Interviewer: Which surface of the target does this nanobody cover? Here are the starting sequences.

Target, small ribosomal subunit protein uS9: MIAVKKDKINGDALGTGRRKSSVARVRVRPGSGKITINGKSIEEYFVNDQHRYAITETLEAAGLTESVDLLIRVSGGGMTGQAGAVRMGLARALCSHDEALHDPMREGSFLTRDSRMKERKKPGLRGARRGVQFSKR

Starting binder: QVQLQESGGGLVQAGGSLRLSCKASGIDFRRFIGTWYRQAPGKERELVALILGPSVPSTVDSVKGRFTISRDNVQNTVYLEMNNLKPEDTAVYYCNARQAFLGDDYWGQGTQVTVSS

This is the structural model for those sequences.
Amino acid sequence: MIAVKKDKINGDALGTGRRKSSVARVRVRPGSGKITINGKSIEEYFVNDQHRYAITETLEAAGLTESVDLLIRVSGGGMTGQAGAVRMGLARALCSHDEALHDPMREGSFLTRDSRMKERKKPGLRGARRGVQFSKR
Amino acid sequence: QVQLQESGGGLVQAGGSLRLSCKASGIDFRRFIGTWYRQAPGKERELVALILGPSVPSTVDSVKGRFTISRDNVQNTVYLEMNNLKPEDTAVYYCNARQAFLGDDYWGQGTQVTVSS
């Protein structure tokens, strides 16, 4: 099976991620591994190694290290929240072009916005009437 | 040139175990999603398991708890450990290496697994 689902609607893969009050918009295109965040390199924007790893780990998971360029706009919250938002936005961009990745990305916590934070609220409040709207930090 | 070489298939009794290996050359498996598919006679090829680059494994429901996918980055090899095999697992098993988004992928030639009653 060599056919790739054509995903070149506009040539780039796009995704939006959120973590706490941070929002990231991630654009993925074929390239050489250049990561630009709010006009800066990843090393300039995220000085903390763990924040950078959150992003590069996602590329490694998808087999894309050094194969794509990332153009990222991120705002709101602190640096840890922004790194998480970028991680989620990148995973979502990739899943939009390869749906087989969705479950593995969720299982690897690339798509999870707030699995630990939902425990701040009173247990049992949600019942079925809530749907998927989580309002937690 | 890229090659994926499967090994480890064979004939086994129900309840038995096999370990499939997929050794890559010409690519660094760390830069690809490692995947196992299988195809039984008269059926469509189906996904069995995949592993994301930093070793995040995932298996389909029908083999969950029985099959384990893993990766050895030093040996450039992806494994499928198959336990508690059932006759329904009889198929040709194919290794695949692919990149999300970019679209190119590579396939091995397949290895036969036969599980007798």

Designer: It covers a patch of helices, strands and loops, around the target's Pro30, Ala61 to Val68, and His97 to Gly108. Numbering is sequential along each chain, not by an antibody scheme. All structures and binding outcomes here are computed, and none has been measured.

Interviewer: Do Q99Y and F101L, in CDR3, loosen the binder's hold?

Designer: Yes, the predicted hold is far weaker. The binder's Gln99 starts out hydrogen-bonded to the target's Ser67 and Gly63 backbone, while its Phe101 lies against Ala13, Val28 to Pro30, Val68 and His97. This candidate has no reliable pose, so its contacts can't tell us which mutation is responsible.

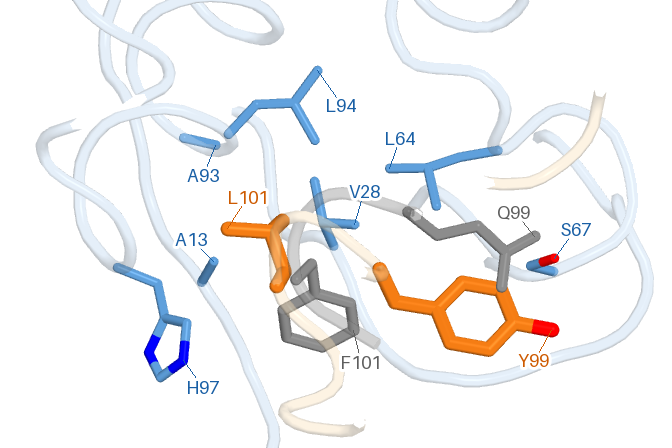
Q99Y and F101L near the target's Val28, Ser67 and His97, with old side chains gray, new ones orange and target residues blue. Only one of the repeated predictions is pictured each time, with dashes for its possible hydrogen bonds; the text follows the consensus of the predictions, so the two can differ.

Interviewer: V56D, in CDR2: keep or toss?

Designer: Toss; predicted binding worsens. The binder's Val56 rests on the target's Gly108, and the aspartate version can't be placed with confidence. A negative charge may be unwelcome so near the target's Glu107.

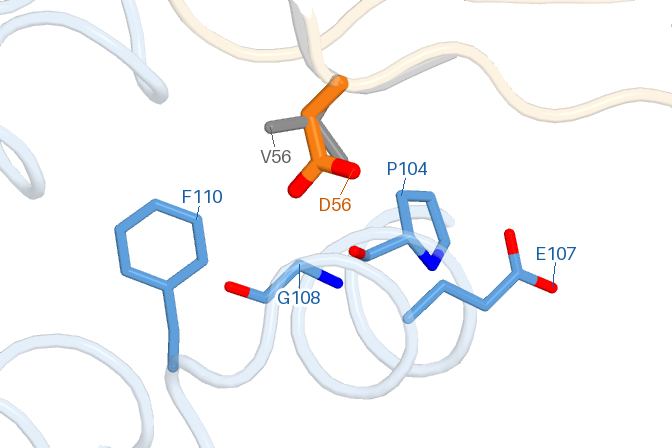
V56D laid onto the earlier pose, near the target's Glu107 and Gly108.

Interviewer: Are L52I and A100G likely to reinforce the interaction?

Designer: No, they likely undermine it badly. In CDR2, Leu52 fits against the target's Ala61, Pro104 and Met105, while the binder's Ala100 shares a backbone hydrogen bond with Ala62. No dependable pose remains. Isoleucine's earlier branch could spoil the fit, or glycine could loosen CDR3.

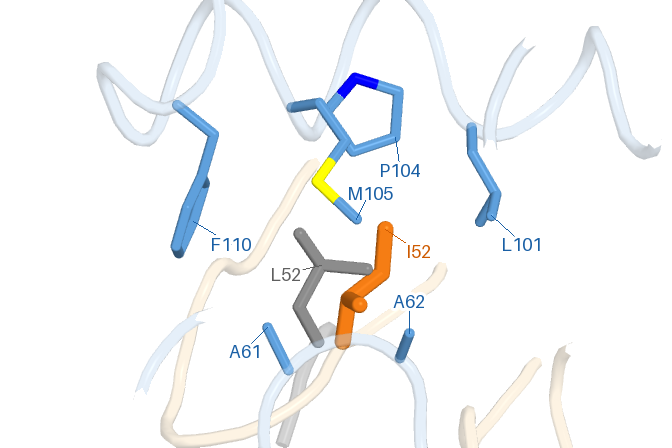
L52I laid onto the earlier pose, near the target's Ala61, Pro104 and Met105.

Interviewer: With F101L alone, would binding suffer?

Designer: No, it is predicted to hold steady, and the starting design stays. Leucine keeps the target's Ala13, Val28 and His97, trading the ring's other contacts for Ile9 and Leu94. An aromatic seems unnecessary here, which suggests the first candidate's trouble comes from Q99Y or the pairing.

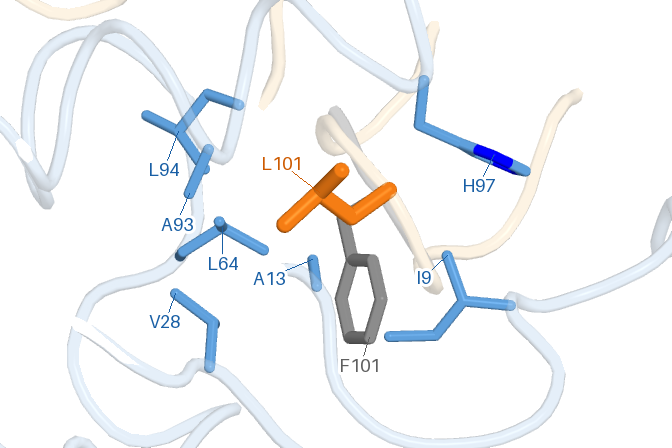
F101L beside the target's Ala13, Val28, Leu94 and His97.

Interviewer: Do G103L and D105N, in CDR3, compromise binding?

Designer: No, they roughly match the best design so far in the predictions, and aren't kept. The original residues only graze the target's N-terminus. The new leucine meets the target's Lys8 and the asparagine brushes Lys5, but the binder's Leu102 loses Val68, perhaps offsetting any gain.

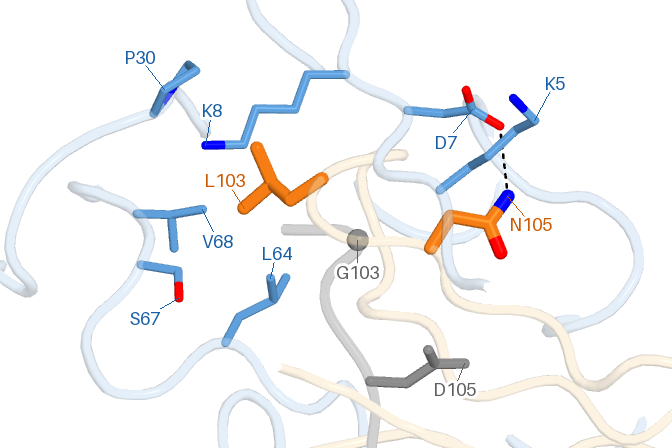
G103L and D105N near the target's Lys5, Lys8 and Val68.

Interviewer: Do F32L and L52S weaken the hold?

Designer: Yes, the modelled hold drops sharply, leaving no trustworthy pose. Phe32, in CDR1, only skims the target's Gly63, whereas Leu52 has a real hydrophobic seat. A small, polar serine probably can't fill it, though neither mutation appears alone.

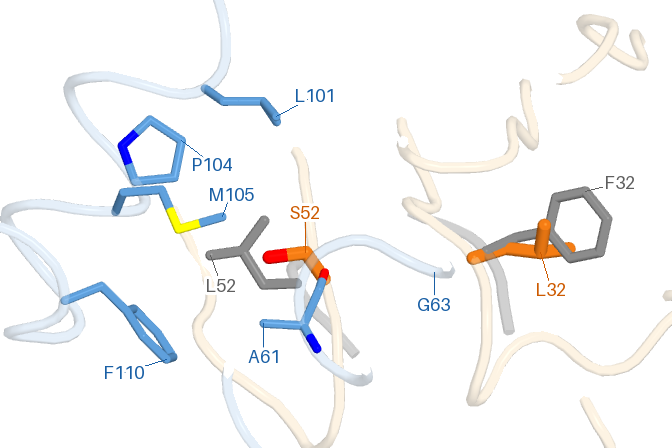
F32L and L52S laid onto the earlier pose, near the target's Gly63, Pro104 and Met105.

Interviewer: L102F with G103V: keep or toss?

Designer: Predicted binding is about the same, so we leave them out. The phenylalanine retains leucine's contacts with the target's Leu64, Ser67 and Val68, but loses Pro30. The valine reaches the target's Asp7 and Ile9, and the pose shifts. Extra bulk seems only to rearrange the contacts.

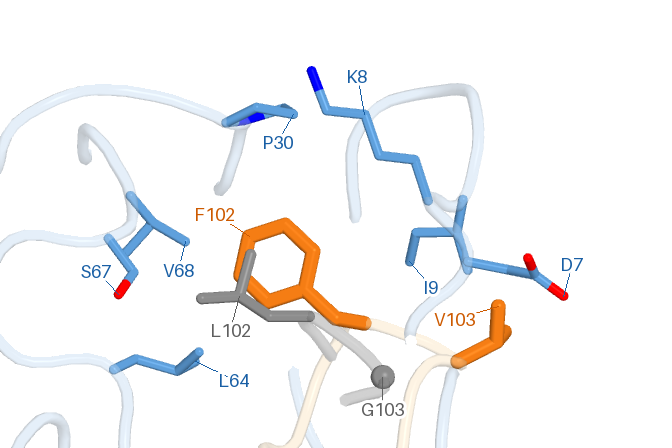
L102F and G103V near the target's Asp7, Ile9, Leu64 and Val68.

Interviewer: Are V56S and P57K likely to strengthen the interaction?

Designer: No, they likely leave it as is, and aren't carried forward. Serine reduces valine's packing on the target's Gly108 to a light touch. Lysine, like the proline, only grazes Glu107, and the binder's Pro54 loses Ala61. Position 56 apparently tolerates polarity here, so aspartate's problem may be its charge.

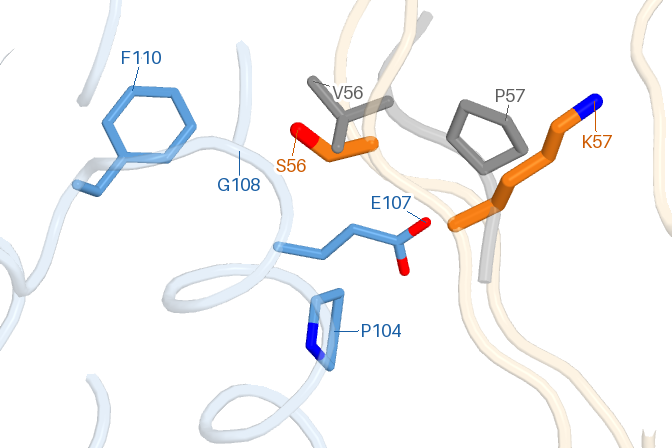
V56S and P57K near the target's Pro104, Glu107 and Gly108.

Interviewer: Would binding suffer with L52E and R98N?

Designer: Yes, it is expected to suffer greatly, and no convincing pose emerges. Glutamate puts a charge in Leu52's nonpolar seat, while asparagine can't reproduce the salt bridge from the binder's Arg98 to the target's Asp98. Either could be costly.

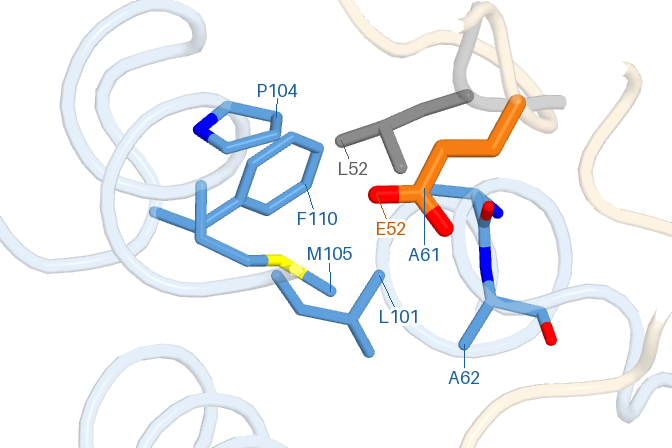
L52E laid onto the earlier pose, near the target's Ala61, Pro104 and Met105.

Interviewer: Does Q99K compromise binding?

Designer: No, it's a predicted improvement and becomes the best design so far. Lysine keeps glutamine's hydrogen bonds to the target's Ser67 and Gly63 backbone, and also packs against Gly63, although the binder's Ile33 loses Leu101. A long, flexible donor may suit this loop better than a rigid tyrosine ring.

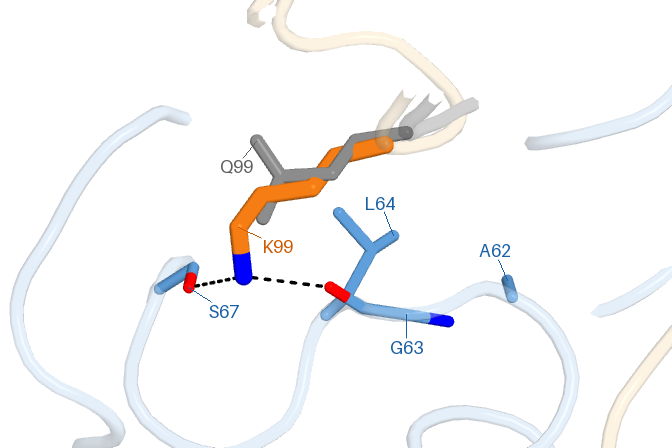
Q99K beside the target's Gly63 and Ser67.

Interviewer: On top of that, do A100I and F101I reduce the hold?

Designer: No, the predicted hold becomes firmer, and both stay. Ile100 gives up alanine's backbone bond and packing with the target's Ala62, but reaches Leu64, Leu94, Asp98 and Leu101. Ile101 sheds the ring's contacts with the target's Gly11 to Ala13, keeps the rest, and adds Leu94 and a backbone hydrogen bond to His97.

The binder's Ile33 and Leu50 now meet the target's Leu101, while its Leu102 loses Leu64 and Val68. Together, the isoleucines probably fill this hydrophobic patch better.

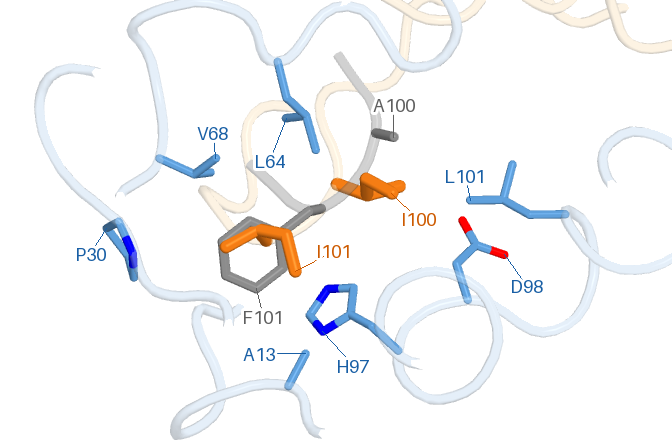
A100I and F101I among the target's Pro30, Leu64, His97 and Leu101.

Interviewer: L50K with L52N: keep or toss?

Designer: Toss; predicted binding is much worse, with no credible pose. These CDR2 leucines cover the target's Ala61, Ala100, Leu101, Pro104 and Met105. Burying a charge and an amide against that nonpolar surface likely costs more than it returns.

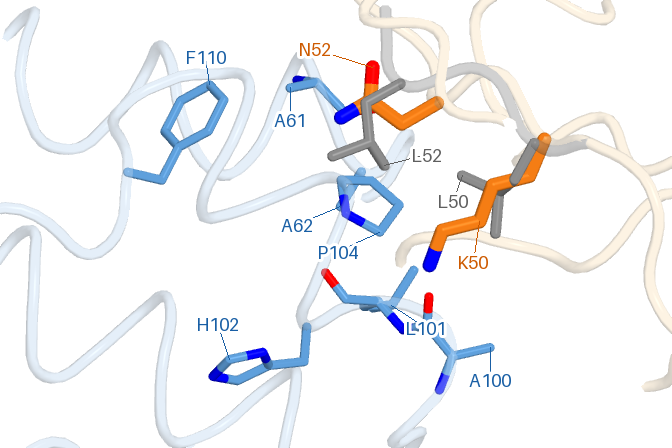
L50K and L52N laid onto the earlier pose, near the target's Ala61, Leu101 and Pro104.

Interviewer: Are L52V and Y106H likely to reinforce the interaction?

Designer: No, they likely undermine it severely. Valine keeps the target's Ala61 and Pro104 and adds Ala62, but misses Met105. In CDR3, histidine makes no lasting contact where Tyr106 rests on the target's Ala3 and Lys5. The binder's Ile100 gains His97, but its Leu50 loses Leu101 and its Lys99 loses the Gly63 bond. Valine may be too short, though histidine could share the blame.

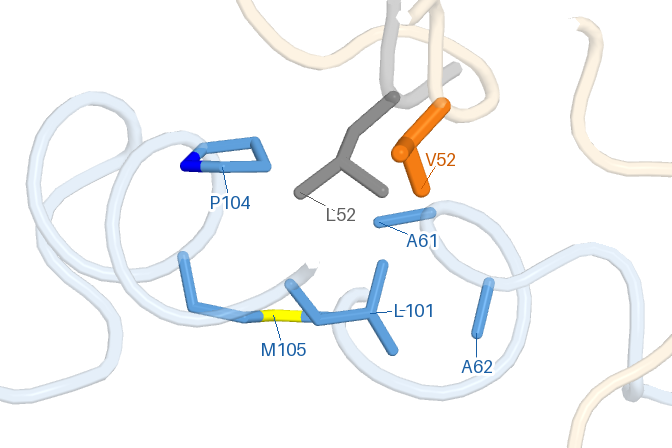
L52V near the target's Ala61, Pro104 and Met105.

Interviewer: If R31V and F32Y were made in CDR1, would binding suffer?

Designer: Yes, it is predicted to suffer. Arg31 lightly touches the target's Gly63, Thr65 and Glu66, while valine brushes only Gly63. Tyrosine loses phenylalanine's faint contact, and the binder's Val56 leaves Gly108. Removing a positive charge near Glu66 might matter, but such light contacts explain little.

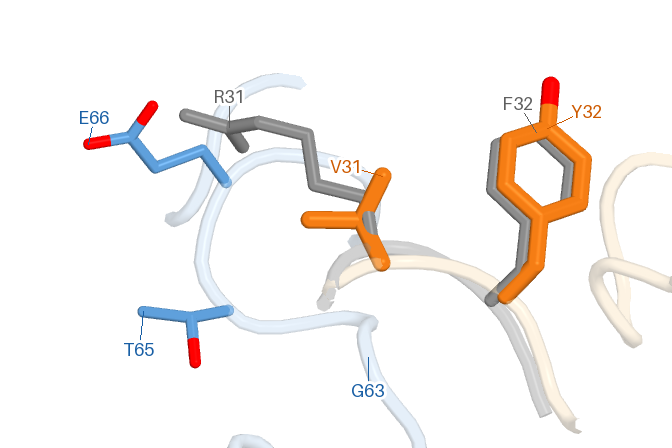
R31V and F32Y near the target's Gly63, Thr65 and Glu66.

Interviewer: Do R30S and L102V compromise binding relative to the best design so far?

Designer: No, they're a predicted improvement, and both are kept. In CDR1, serine still skims the target's Gly63 but drops arginine's slight contact with Glu60. Val102 keeps leucine's contact with the target's Pro30 and adds Ser67. The binder's Arg31 gains a hydrogen bond to the Thr65 backbone, while its Leu50 loses Leu101. Smaller side chains may let both loops settle, though neither mutation can be credited alone.

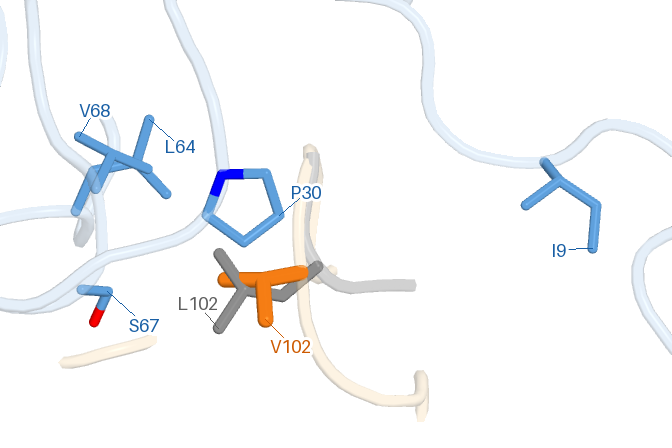
L102V beside the target's Pro30 and Ser67.

Interviewer: Where does that leave the design?

Designer: That candidate is the best overall, carrying R30S, Q99K, A100I, F101I and L102V. Its interface is confidently modelled, and its predicted binding is far better than at the start.

Final binder: QVQLQESGGGLVQAGGSLRLSCKASGIDFSRFIGTWYRQAPGKERELVALILGPSVPSTVDSVKGRFTISRDNVQNTVYLEMNNLKPEDTAVYYCNARKIIVGDDYWGQGTQVTVSS

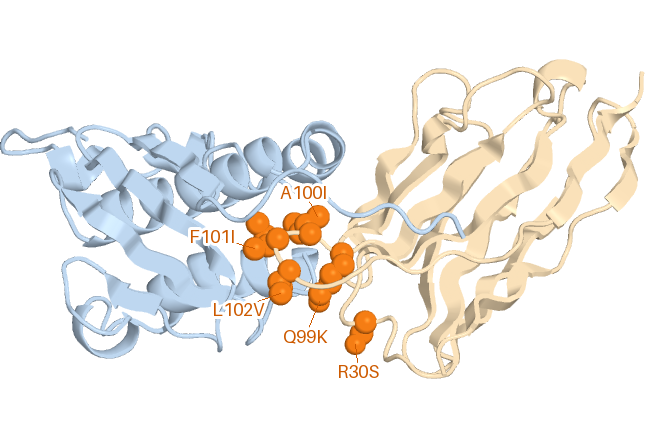
The final complex, with the target pale blue, the binder pale orange and the mutated side chains as orange spheres.

Interviewer: What does this target want from a binder?

Designer: The predictions favor branched hydrophobic side chains at binder positions 100 to 102, covering the target's Val28, Pro30, Leu64, Val68, Leu94 and His97. They also favor keeping Ile33, Leu50 and Leu52 against the helical surface around the target's Ala61, Leu101 and Pro104. Every candidate replacing Leu52 fares far worse, though each carries a second mutation.

Polar contacts complete the modelled interface. The binder's Lys99, Arg31 and Gly53 bond to the target's backbone at Gly63, Thr65 and Ala61, respectively. Its Arg98 pairs with Asp98, while its Ser58 and framework Lys64 engage Glu107.

The predictions argue against aspartate at binder position 56, polar replacements for the CDR2 leucines, and probably tyrosine at 99. Extra bulk at 103, in the pairings tried, brings no predicted gain.